# Mutational analysis of a minibinder against a bacterial clan AA aspartic protease

The starting design was a 70-residue minibinder that sat against a bacterial clan AA aspartic protease, pairing its first and sixth strands with those of the target. All structures and changes in binding described here were computed, not measured.

Target sequence: MANKKANINLALDTGATATVISAKRLERLGYDLKNPEDEIYITTGSGLVFVPKVKIEKLTALGNTKENFLVVAHDLPPTVSVDGVLGLDFMRGHVLTVDFIQGFIELQ

Starting design: RSYRLIFEKAEIDGEPWWILYEQIGDEIRELAAVPAGDDRFMDYIDADGDPMRVRRTADNVIIYSVTVER

This is the structural model for those sequences.
Amino acid sequence: MANKKANINLALDTGATATVISAKRLERLGYDLKNPEDEIYITTGSGLVFVPKVKIEKLTALGNTKENFLVVAHDLPPTVSVDGVLGLDFMRGHVLTVDFIQGFIELQ
Amino acid sequence: RSYRLIFEKAEIDGEPWWILYEQIGDEIRELAAVPAGDDRFMDYIDADGDPMRVRRTADNVIIYSVTVER
Repeated sequence: MANKKANINLALDTGATATVISAKRLERLGYDLKNPEDEIYITTGSGLVFVPKVKIEKLTALGNTKENFLVVAHDLPPTVSVDGVLGLDFMRGHVLTVDFIQGFIELQ
Repeated sequence: RSYRLIFEKAEIDGEPWWILYEQIGDEIRELAAVPAGDDRFMDYIDADGDPMRVRRTADNVIIYSVTVER
């Protein structure tokens, strides 16, 4: 029926192997977090937690679209101003340049 | 095609500003310009008419609007 689309704010994080998106945001888009494609294991301040991975039909960032892309669905603390992180899994197959002198980021 | 987000520091009428550009291949487009007073989001409208945000924090963390489609 209607296509669902949202723009979300992700921090670019080359220290993250996996892309993480707010579980609340994904639920609002209709993703079923009860029957995930996969689950992963993360360490939190309160211990070990298993979190779902969800397959995103289309994820567009930095002028590039990935289809059927698995992301970790996990909520961030309410004091954080981002909806997640864009990790190294998105960058695979590209050249990422971050130039702090000239002031740009580039994905090739 | 290469995709580049460019954060340019400029001075307009003696005041510091951040100007955000998008470069896709050889084409450059100005997306936003804000006073360089604090670390806040620069808001713009993309080619599809959707509201977008970009922020470069003092610690050089880039926060960027990403599109999720079902």

The binder's first strand, from Y3 to F7, ran alongside target G103 to L107. Its C-terminal segment, I62 to R70, formed backbone hydrogen bonds with the target between K4 and L12, and also with K58 and T60. Binder V66 and V68 rested on hydrophobic side chains, while binder D48 and D50 formed salt bridges with target K5. This was the initial working design.

## P51L+R53T+V66W

Binder P51 hydrogen-bonded through its backbone to target N7, R53 grazed target N9, and V66 packed against target L10, L59 and A61. The binder bearing P51L+R53T+V66W was predicted to underperform the working design. W66 kept the strand pairing but exchanged target L59 for L86. Tryptophan may have been too bulky here, although its effect was not isolated.

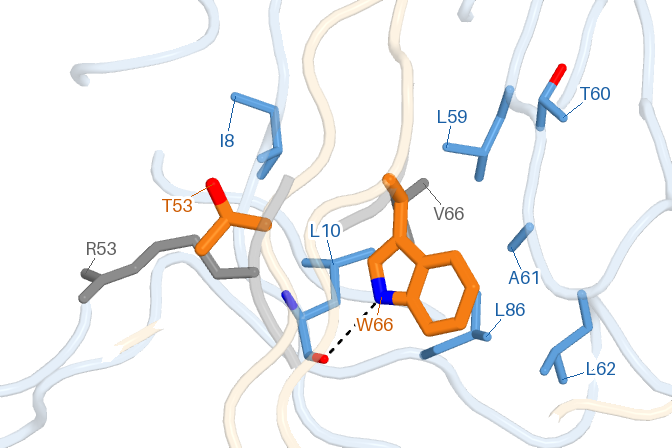
V66W and R53T with target L10, L59, A61 and L86, showing old side chains in gray, new ones in orange and target residues in blue. Here and below, any dashes link polar atoms that lie close in one sampled model; only those that persist from model to model count as bonds in the text.

## Y3L

Binder Y3 lay against target L62 and G63 and paired with the backbone of L107. The modelled complex bearing Y3L was likely far looser than that of the working design. No reliable pose emerged, suggesting that leucine could not replace the broad tyrosine ring in seating the first strand.

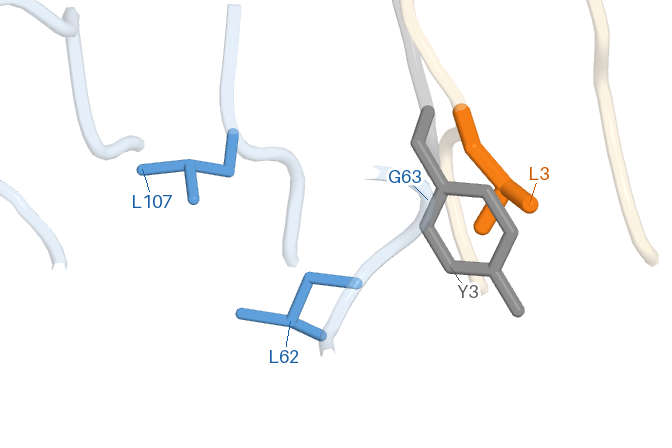
Y3L with target L62, G63 and L107.

## Y64L

Binder Y64 paired with the backbone of target L10 and contacted A61 and L62. Y64L was predicted to render the binder far more potent at binding, and this variant became the working design. L64 retained target L10 and L62 but lost A61, while binder R53 settled against target N9 and binder R56 engaged target F100. The smaller side chain may have let the surrounding strands fit more closely.

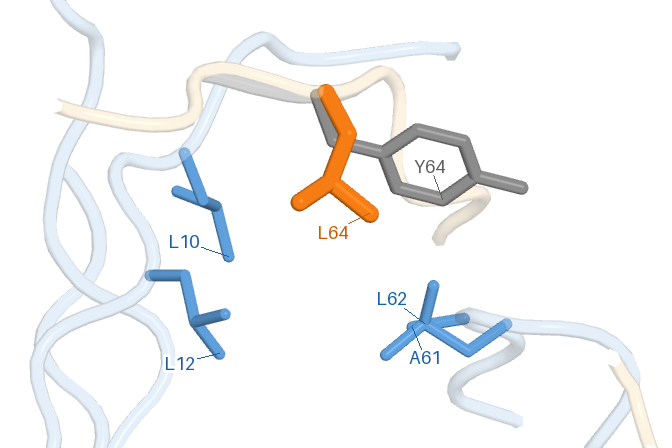
Y64L with target L10, L12, A61 and L62.

## V34A+M42F

Neither V34 nor M42 of the binder had a persistent contact with the target. By the model's reckoning, the V34A+M42F variant was a stronger binder than the working design, and both mutations were kept. The new residues likewise made no lasting contact, but binder D46 gained a hydrogen bond to target N7, and D46 and D48 gained salt bridges to target K5. Despite some lost packing by binder I6 and I63, an adjustment within the fold may have positioned these aspartates more favorably.

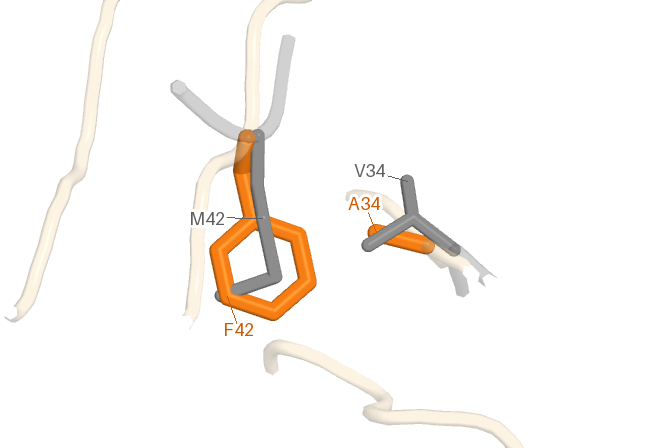
V34A and M42F, with no target residue near enough to be drawn.

## S2K+L5V+I6N

Binder S2 and I6 only brushed the target's C-terminal strand, while L5 paired with the backbone of target I105. S2K+L5V+I6N was predicted to reduce affinity sharply relative to the working design. The variant could not be placed with confidence. Asparagine is a poor strand former and may have contributed, but the mutations could not be separated here.

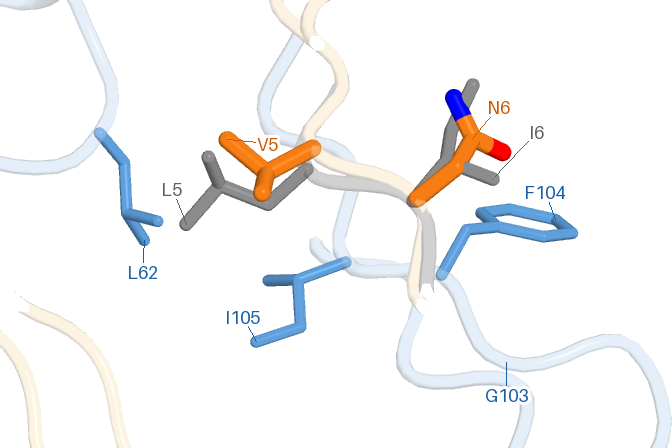
L5V and I6N with target L62, G103, F104 and I105.

## L5F+F7K+S65G

Binder L5 and F7 paired with target I105 and G103, respectively, F7 also packed against both, and S65 hydrogen-bonded to target N9. In the predictions, the binder bearing L5F+F7K+S65G fell far short of the working design. It had no dependable pose. Altered hydrophobic packing in the first strand or a flexible glycine in the sixth could have been responsible.

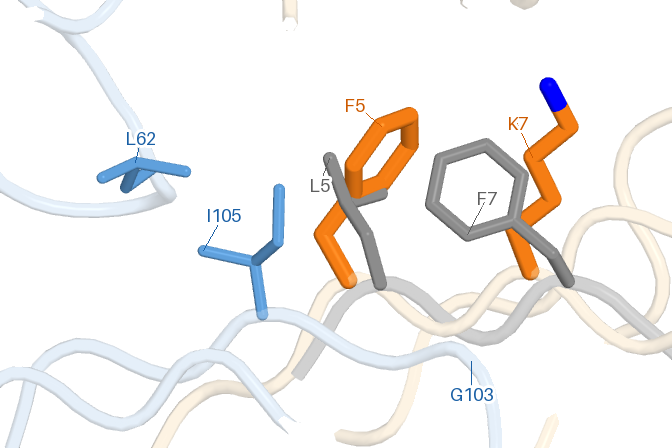
F7K and L5F with target L62, G103 and I105.

## G37S+I45T+R53M

Binder G37 and I45 made no sustained contact with the target, whereas R53 rested on target N9. The computed complex bearing G37S+I45T+R53M was likely tighter than that of the working design, and all three mutations were carried forward. M53 still lay on target N9, and binder I63 regained target A11. Position 53 therefore seemed to need no charge, but these small contact changes did not clearly explain the gain.

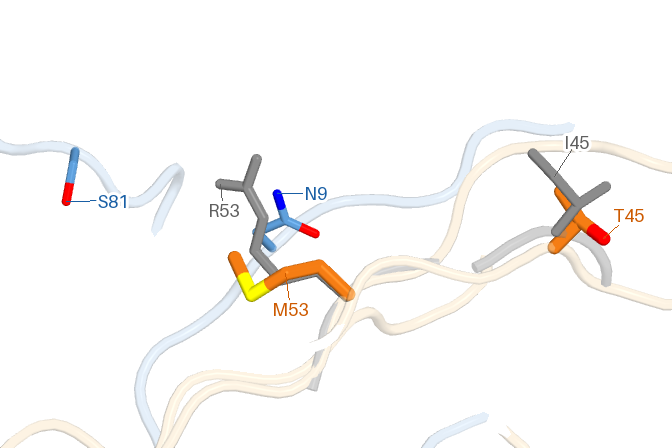
R53M and I45T with target N9 and S81.

## S65R+R70E

Binder S65 hydrogen-bonded to target N9, while R70 packed against target K4, L29 and Y31 and bonded to the backbone of L29 and G30. S65R+R70E was expected to make binding far less potent than in the working design. R65 shifted to target N7, and E70 kept only its backbone bond to target K4 and packing on Y31. Binder D46 and D48 also lost target K5. Glutamate cannot donate hydrogen bonds to backbone carbonyls as arginine does, which may explain part of the loss.

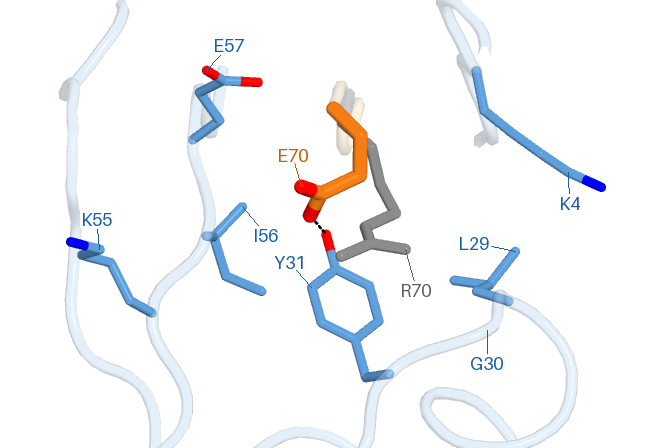
R70E with target K4, L29, G30, Y31 and E57.

## R4L+V68L

Binder R4 touched target F104 and formed a salt bridge with E106, and V68 sat among target I8, L29 and I56. The model rated the R4L+V68L variant about as good a binder as the working design, which was retained. L4 kept only its packing on target E106, while L68 left target L29 and reached I21 and L59. Either both mutations were tolerated or their effects cancelled.

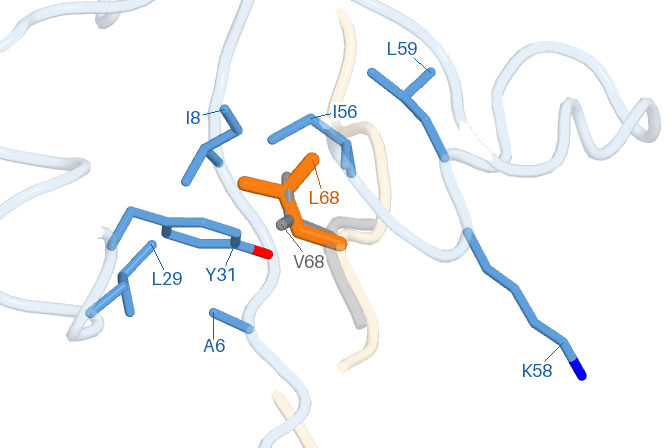
V68L with target I8, L29, I56 and L59.

## R1Y+F7M

Binder R1 scarcely reached target L107, and F7 covered target G103 and I105. R1Y+F7M was predicted to roughly preserve affinity, leaving the working design unchanged. Y1 remained peripheral. M7 kept the backbone bond to target G103 without the packing, and binder I6 gained target F104. An aromatic ring at position 7 thus appeared dispensable.

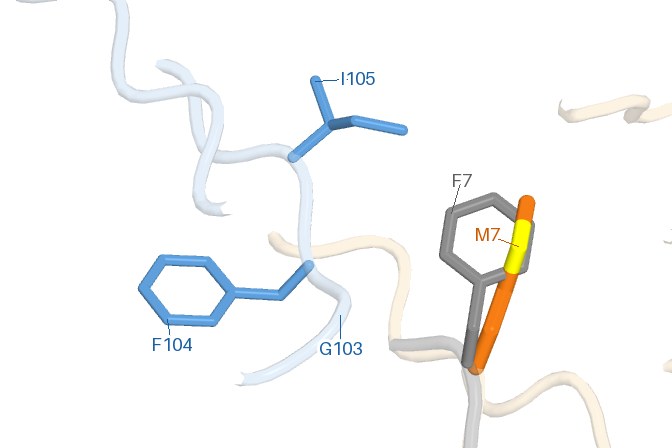
F7M with target G103, F104 and I105.

## Y3I+V68F

Binder Y3 contacted target L62, G63 and L107, while V68 occupied the pocket lined by target I8, L29 and I56. The binder bearing Y3I+V68F was computed to underperform the working design. I3 paired with the backbone of target L62 in place of L107. F68 reached more of the pocket, but binder R70 lost its packing on target L29. A displaced first strand or a crowded pocket may have outweighed the added contacts.

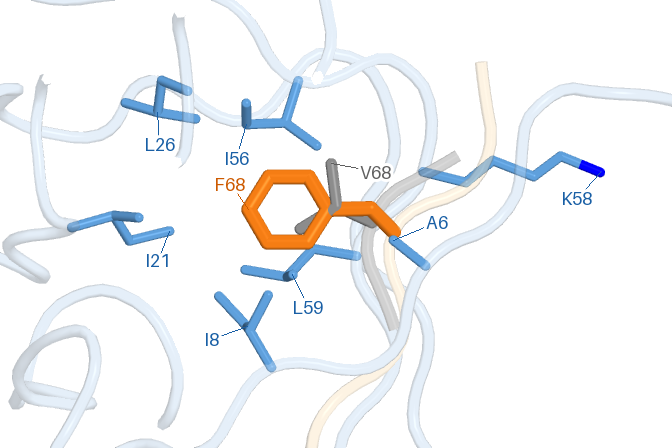
V68F with target I8, I21, I56 and L59.

## I63L+L64S+R70N

Binder I63 packed against target A11 and V82, L64 engaged target L10 and L62, and R70 held target K4 and L29 to Y31. The modelled complex bearing I63L+L64S+R70N was likely much looser than that of the working design. L63 and S64 only skimmed the target, the backbone bond to target L10 disappeared, and N70 no longer bonded to target G30. Placing a polar serine at a hydrophobic site may have helped to unseat the sixth strand.

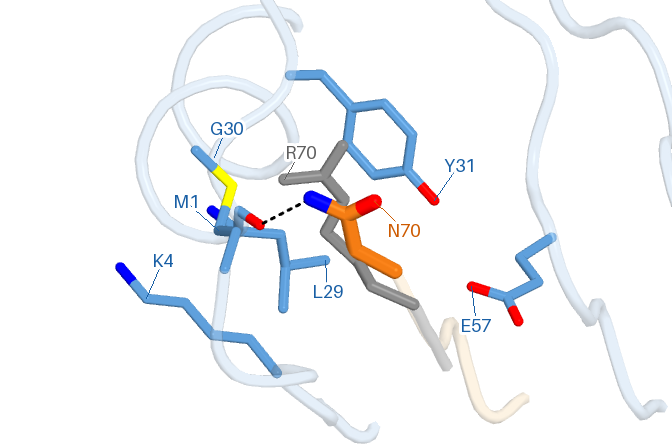
R70N with target K4, L29, G30 and Y31.

## Y3E+L5A+E69D

Binder Y3 and L5 paired with target L107 and I105, while E69 paired with target K58 and leaned on K5. Y3E+L5A+E69D was predicted to leave the binder far less potent at binding than the working design. No trustworthy pose was obtained. The loss of hydrophobic bulk from the first strand was a plausible cause, though E69D may also have contributed.

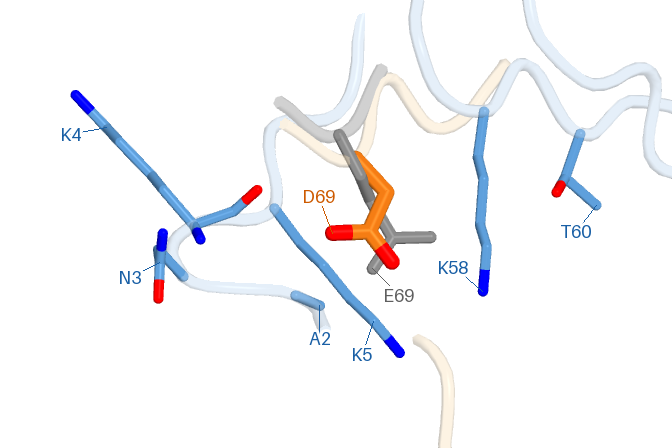
E69D with target K5, K58 and T60.

## D48G+D50N+T67E

Binder D48 and D50 formed salt bridges with target K5, and T67 touched that lysine and hydrogen-bonded to target N7. According to the model, the D48G+D50N+T67E variant was a weaker binder than the working design. E67 bridged to target K5 but gave up N7, and the salt bridges from binder positions 46, 48 and 50 were lost. The glutamate apparently could not substitute for the acidic cluster.

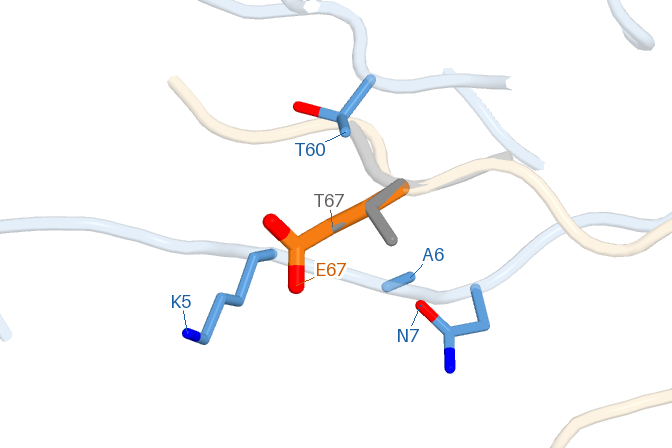
T67E with target K5, A6, N7 and T60.

## L5V

Binder L5 met the target through a backbone hydrogen bond with I105. L5V alone was predicted to reduce affinity greatly compared with the working design. V5 kept that bond, so the local contacts did not explain the result. Elsewhere, binder D46 lost target K5 and N7, and binder V66 lost its packing on target I8, suggesting that leucine supported the wider binding geometry.

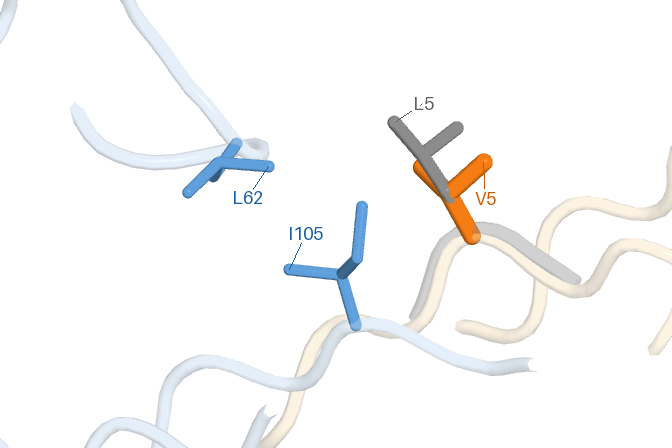
L5V with target L62 and I105.

## R55E+I63L+V68R

Binder R55 lightly touched target S81, I63 lay on target A11 and V82, and V68 nestled among target I8, L29 and I56. The binder bearing R55E+I63L+V68R was predicted to perform far below the working design. R68 left the pocket for a salt bridge with target E57, and its backbone bond moved from target A6 to K4. L63 lost its packing, and E55 remained marginal. The cost of burying a charge probably helped to pull the strand out of register.

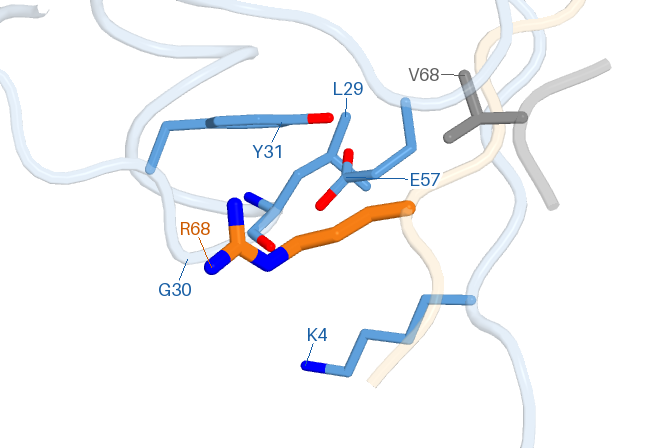
V68R with target K4, L29, Y31 and E57, with the old binder superimposed on the new pose.

## V34A+G37S+M42F+I45T+R53M+Y64L

The best design overall combined these six mutations. Its interface was modelled with confidence, and it was predicted to bind far better than the starting design.

Final design: RSYRLIFEKAEIDGEPWWILYEQIGDEIRELAAAPASDDRFFDYTDADGDPMMVRRTADNVIILSVTVER

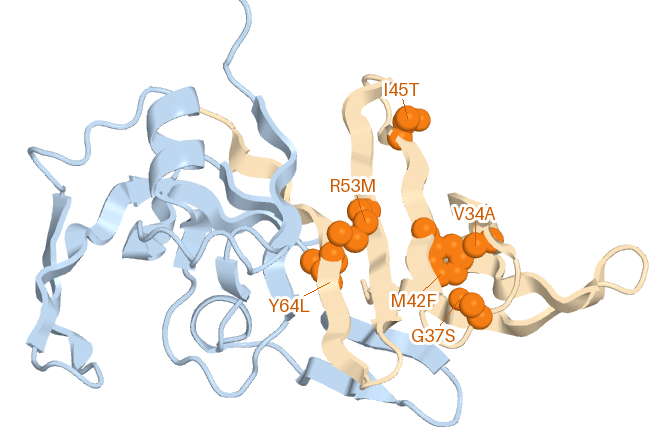
The final complex, with the target in pale blue, the binder in pale orange and side chains that differ from the start as orange spheres.

For this target, the predictions favored a binder that kept both its first and sixth strands paired with the target. In the first strand they preferred tyrosine at position 3 and leucine at 5, where even single hydrophobic replacements were very costly. Positions 1, 4 and 7 appeared more permissive.

In the sixth strand they favored leucine over tyrosine at 64, the only gain traced to a single mutation. Combined variants pointed, less certainly, to isoleucine at 63, valine at 66, valine or leucine at 68, and a terminal arginine reaching the backbone of target L29 and G30. They also supported hydroxyl side chains at 65 and 67 facing target N9 and N7, and aspartates at 46, 48 and 50 around target K5, a cluster that mutations outside the interface seemed able to reinforce. The changes to avoid, on these predictions, were large aromatics at binder positions 66 and 68, a polar residue at 64, a charge at 68, and removal of the acidic cluster.